# Shaping a minibinder against a TetR-family regulator

The surface covered by this binder was a largely helical patch, with nonpolar side chains across its middle and polar groups around them. It belonged to a TetR-family transcriptional regulator from Actinopolyspora righensis.

Target sequence: MPQTRALRTRDRALKAGAFEFAQHGYSGTTLTDIARTAGITLGALTFHFATKRALAEAVCLHGRRVTEDETNRVITSSSPALQVIIDITYILIRLLREDDSVRALNRLGRERITSNWHDSWLPHVHALSERAGAEGKISPTSDPLTLTMFATGIVSVVETSILDVACSQTNTPSSVQVEQMWETILRAILPKEVKELPQPGLSRF

The binder, a 73-residue miniprotein, laid two helices over that patch.

Starting sequence: MSNLSKKERKEAYRKYLEKLNKEAREKLVEALMKIYRNEHPNATEEELEAQRKYDRDILERSDKIYIKFQLGE

Every structure and binding outcome here came from computation, with nothing measured experimentally. Each design was made from, and compared with, the best one so far, called the parent.

## 1. Y66M/F69I

Y66M/F69I, in the binder's second helix, lowered predicted affinity and was dropped. M66 kept the tyrosine's contacts with target T148 and M149 and added L122 and L145. I69 still met target L122 and P123 but lost H126, while the first helix lost some nonpolar contacts. Flat rings may have suited this area better, though neither edit was tested alone.

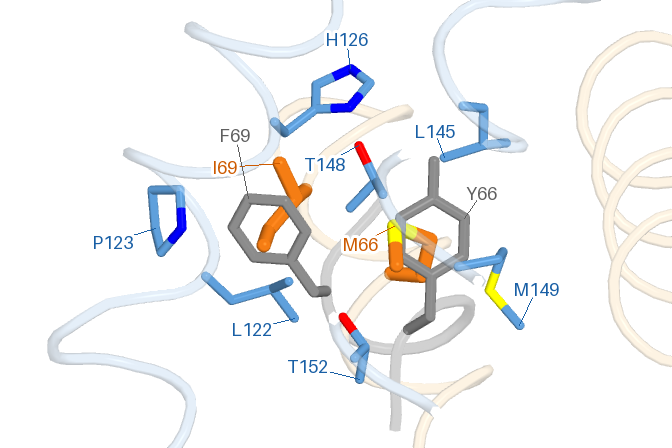
Y66M/F69I is shown near target L122, P123, H126 and M149, with old side chains in gray, new ones in orange and target residues in blue. Throughout, dashed lines are the polar contacts of just the one model drawn; the text goes by what most predictions agree on, which may be fewer bonds.

## 2. L20F/N21W/A31L

L20F/N21W/A31L, in the first helix, made a far poorer predicted binder and was discarded. In the parent, L20 lay against target D143, L145 and M149, N21 against M149, and A31 against T184. The variant could not be placed reliably. All three side chains grew, so crowding was a plausible cause.

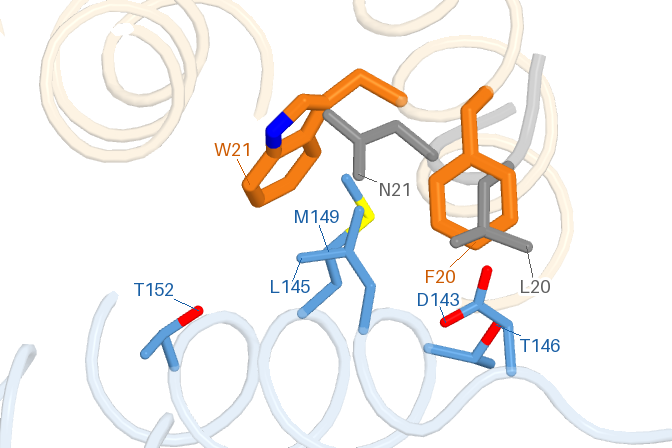
L20F and N21W are shown with target D143, L145, T146 and M149.

## 3. K27F/Y54A/D55L

With K27F/Y54A/D55L, predicted affinity was higher, and this design became the parent. In the first helix, K27 had touched target F150 and A188; F27 kept both and reached T184 and I185. In the second helix, A54 gave up the tyrosine's hydrogen bond to target D164, and position 55 made no lasting contact before or after. A ring probably suited the greasy site around target F150 better than a charged lysine, but the gain belonged to the edits together.

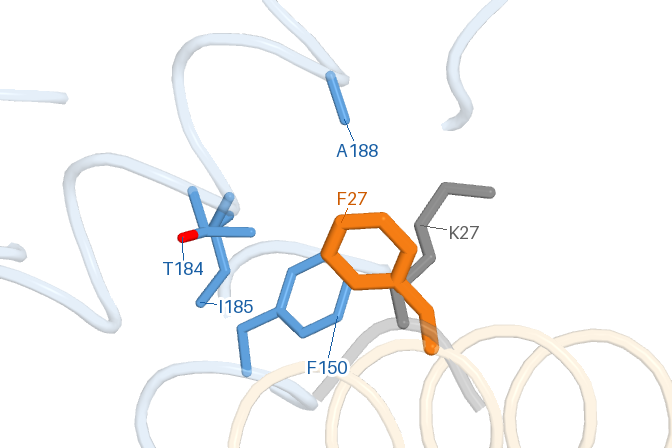
K27F is shown with target F150, T184, I185 and A188.

## 4. A31I/Y66F

A31I/Y66F, one edit in each helix, was expected to enhance affinity and was carried forward. A31 had only grazed target T184, whereas I31 rested against both T184 and M181. F66 stayed on target T148 and M149, traded L122 for L145, and lost the tyrosine's hydrogen bond to H126. Better nonpolar packing may have outweighed that loss.

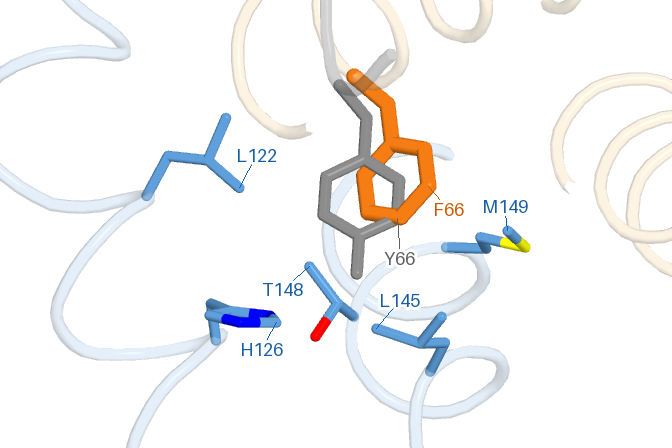
Y66F is shown among target L122, H126, L145, T148 and M149.

## 5. Q70R

Q70R, near the end of the second helix, gave a better predicted binder and was kept. The glutamine had hydrogen-bonded to target H126, and the arginine lay against that histidine instead. Its long chain and flat tip may have covered the ring more fully, although the contacts did not establish this.

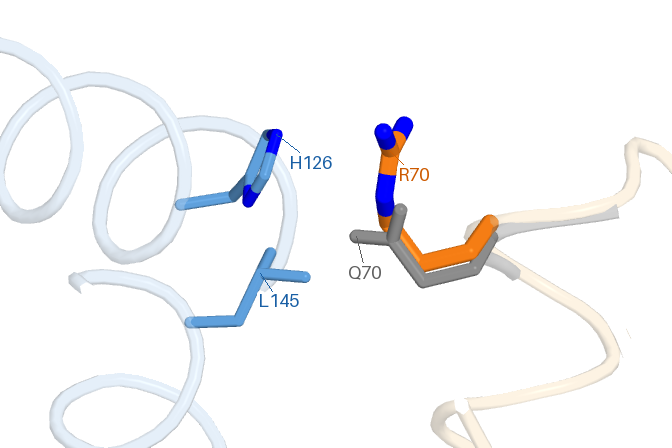
Q70R is shown beside target H126 and L145.

## 6. A24Y/F69Y

A24Y/F69Y was expected to hurt greatly, so the parent stayed. Y24 retained the alanine's contacts with target M149 and F150 and added T146, while Y69 met target L122, P123 and H126 as before. Binder R70 gained a hydrogen bond to target H126, but binder L20 lost D143. Bulk at 24 or a poorly accommodated hydroxyl at 69 could have been responsible; the contacts left this open.

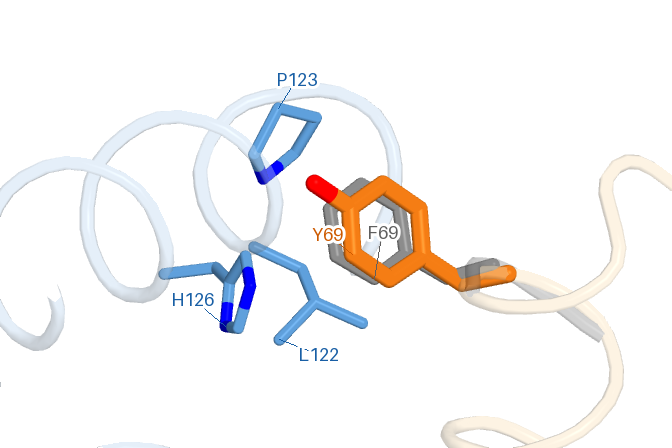
F69Y is shown with target L122, P123 and H126.

## 7. L28W/I58Y/R70L

After L28W/I58Y/R70L, predicted affinity was far lower, and the edits were dropped. The parent's L28 had sat against target F150 and G153, I58 against S156, V157 and T160, and R70 against H126. No dependable arrangement emerged for the variant. A glycine such as target G153 lets a neighbouring helix approach closely, so large rings nearby may not have fitted.

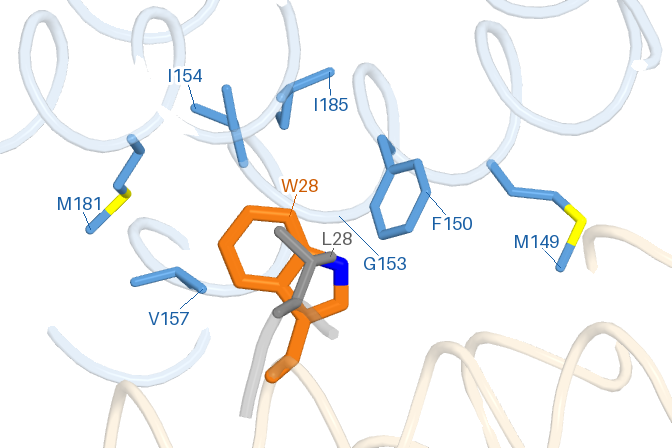
L28W is shown with target F150, G153, I154 and V157.

## 8. L28N/S62I

L28N/S62I was expected to reduce affinity sharply and was not kept. The binder settled in a different position. N28 left the leucine's site at target F150 and G153, touching T152 and hydrogen-bonding to S156. I62, in the second helix, lost the serine's bond to target S156 and met F150. Exchanging polar and nonpolar character at these positions probably undermined the original fit.

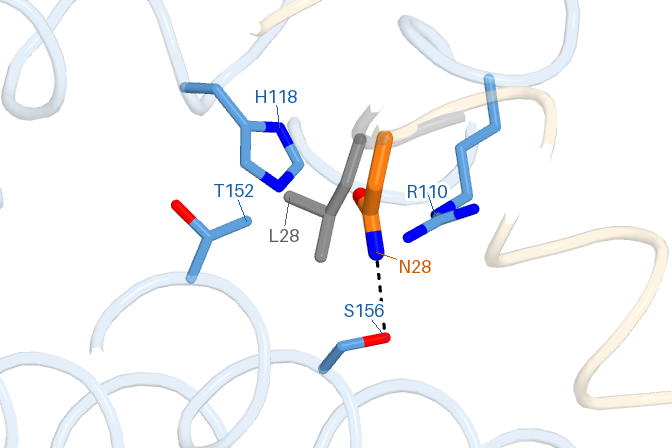
L28N is shown near target T152 and S156, with the old binder laid onto the new pose.

## 9. I58L

I58L, in the second helix, produced a far poorer predicted binder and was discarded. Isoleucine had covered target S156, V157 and T160, but leucine reached only T160. The two side chains are isomers, which suggested that shape mattered here: branching next to the backbone apparently put carbon where this target helix could meet it.

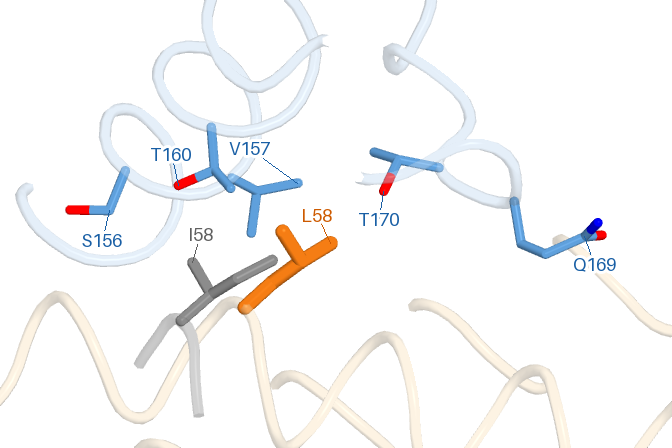
I58L is shown with target S156, V157 and T160.

## 10. N21L

N21L, in the first helix, left predicted affinity much lower, and the parent was retained. The asparagine had leaned on target M149, whereas the leucine variant had no trustworthy placement. Leucine often pairs well with methionine, but its bulk may have been too much for this spot.

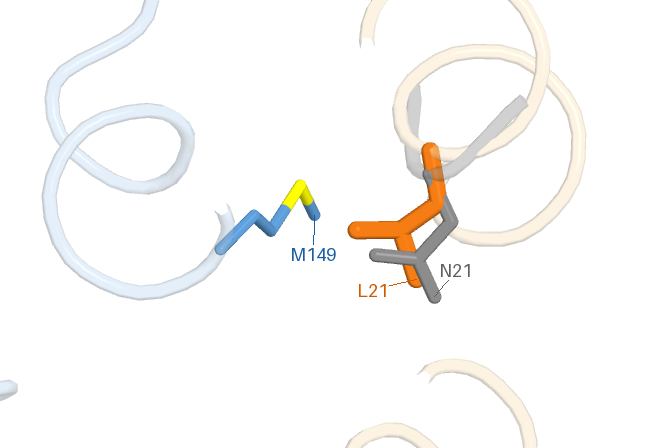
N21L is shown beside target M149, with the variant laid onto the parent's pose.

## 11. N21A

N21A was expected to help, and it entered the parent. Alanine preserved the contact with target M149 using only a methyl group. Together with the results for leucine and, less directly, tryptophan, this suggested a tight space where a small side chain fitted best.

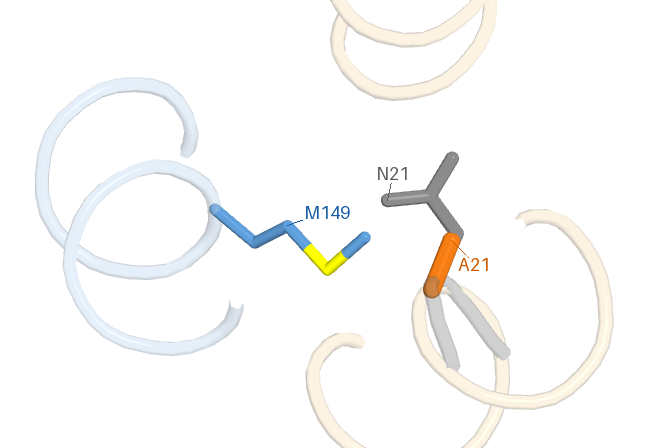
N21A is shown beside target M149.

## 12. R61E

With R61E, in the second helix, predicted affinity was essentially unchanged, so the parent kept its arginine. R61 had merely brushed target T160, and E61 had no persistent partner. Tolerance of a charge reversal suggested that this position contributed little.

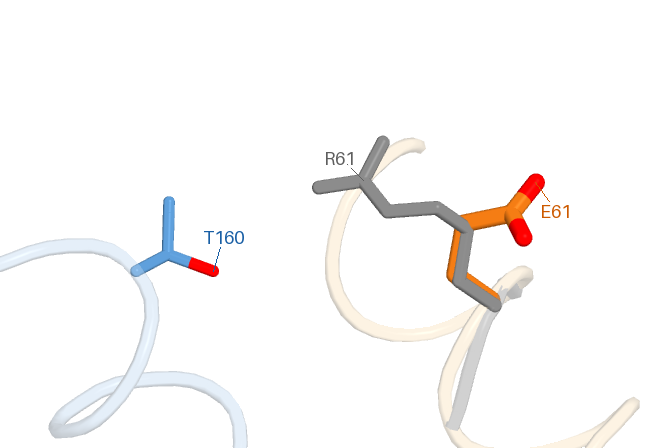
R61E is shown near target T160.

## 13. L20Y

L20Y, in the first helix, was expected to reduce affinity greatly and was dropped. Leucine had nestled among target D143, L145, T146 and M149, while tyrosine touched only D143. Farther away, binder F27 lost target T184, and binder L32 and L59 lost target V157. The larger ring seemed to disturb the seating of both helices.

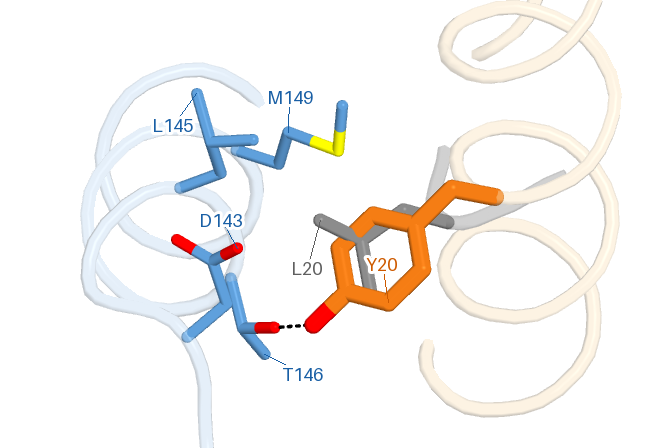
L20Y is shown with target D143, L145, T146 and M149.

## 14. F27A/I58E

F27A/I58E made a poorer predicted binder and was set aside. A27 held on to target F150 but lost T184, I185 and A188. E58 formed a salt bridge with target R110 and a hydrogen bond to S156, yet lost V157 and approached the like-charged E159. Binder R61 gained a salt bridge to target E159, while binder S62 lost its bond to S156. The new polar pairings apparently did not repay the lost packing.

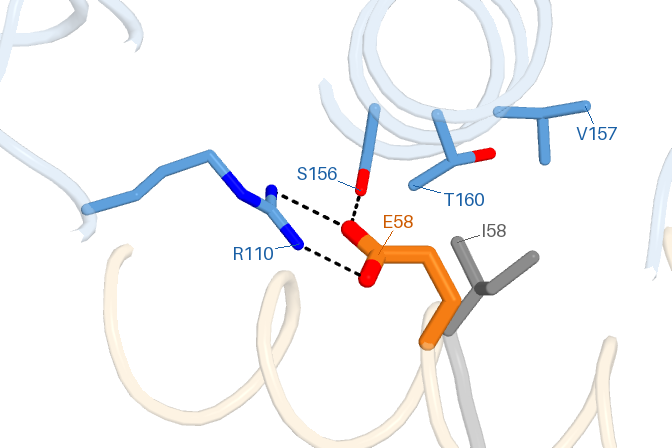
I58E is shown with target R110, S156, V157 and T160.

## 15. Y16H/A24R/F66M

For Y16H/A24R/F66M, predicted affinity was lower, and the parent stood. In the first helix, H16 lost the tyrosine's hydrogen bond to target D143. R24 formed a salt bridge with that aspartate and a hydrogen bond to target T146, but left F150. M66 kept target L145 and exchanged T148 and M149 for L122 and H126. The binder shifted, and its L20 lost much of its site, perhaps to make room for the arginine.

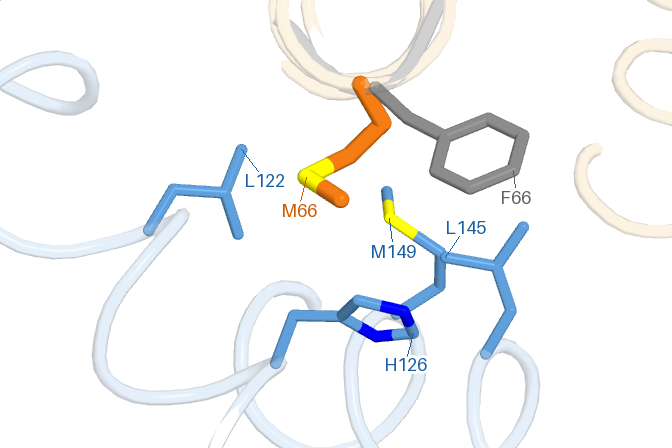
F66M is shown with target L122, H126, L145 and M149, with the old binder laid onto the new pose.

## 16. Y16P/L32R

Y16P/L32R, in the first helix, was expected to hurt severely and was not kept. P16 lost the hydrogen bond to target D143. R32 kept target M181, touched P173 and hydrogen-bonded to Q177 and the N171 backbone, but gave up V157. Binder I31 gained target I185, while binder F27 lost T184. Proline may have distorted the helix, and arginine may have been ill suited to the leucine's nonpolar site.

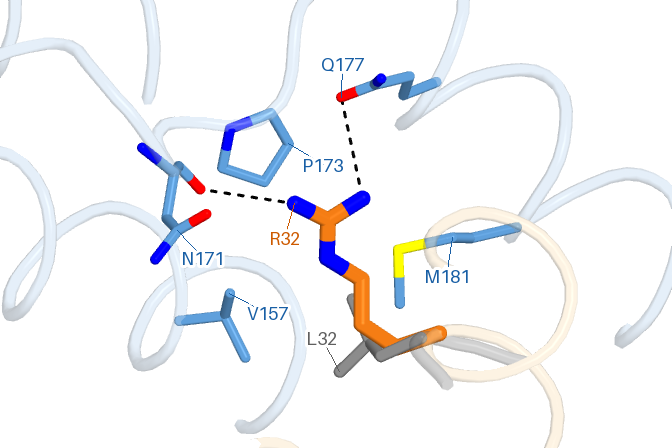
L32R is shown with target V157, N171, P173, Q177 and M181.

## The resulting binder

Design 11 was the best overall and a far better predicted binder than the start. It carried N21A/K27F/A31I/Y54A/D55L/Y66F/Q70R.

Final sequence: MSNLSKKERKEAYRKYLEKLAKEAREFLVEILMKIYRNEHPNATEEELEAQRKALRDILERSDKIFIKFRLGE

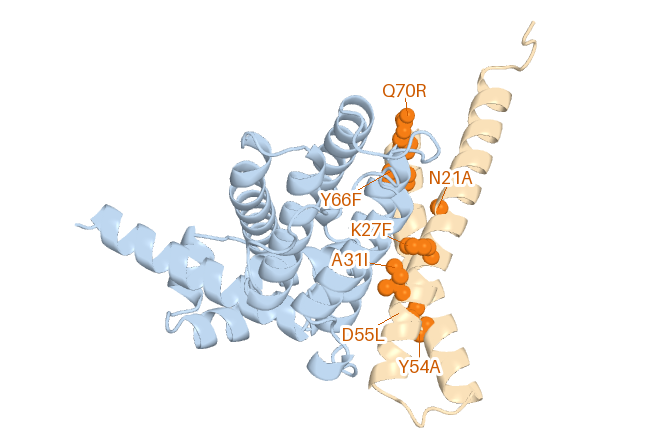
The whole final complex is shown with the target in pale blue, the binder in pale orange and side chains that differ from the start as orange spheres.

## What this target wanted from a binder

Along the binder's first helix, the predictions favored nonpolar side chains sized to their sites: L20 near target L145, small alanines at 21 and 24 against target M149, and L28 over target G153. Larger replacements found room at binder F27, between target F150 and A188, and at binder I31, which joined L32 against target M181.

Along the second helix, they favored the branched I58 against target S156 and V157, phenylalanines at 66 and 69 near target M149 and L122, and R70 on target H126. Binder Y16, E39 and S62 supplied hydrogen bonds to target D143, Q177 and S156, respectively.

The preferences at binder positions 20, 21, 58 and 70 rested on single edits and were the firmest. The predictions argued against extra bulk at 20 and 21 and against leucine at 58. Less directly, they disfavored large side chains at 24 and 28, proline within the first helix, and trading fitted nonpolar contacts at 28, 32 or 58 for polar ones.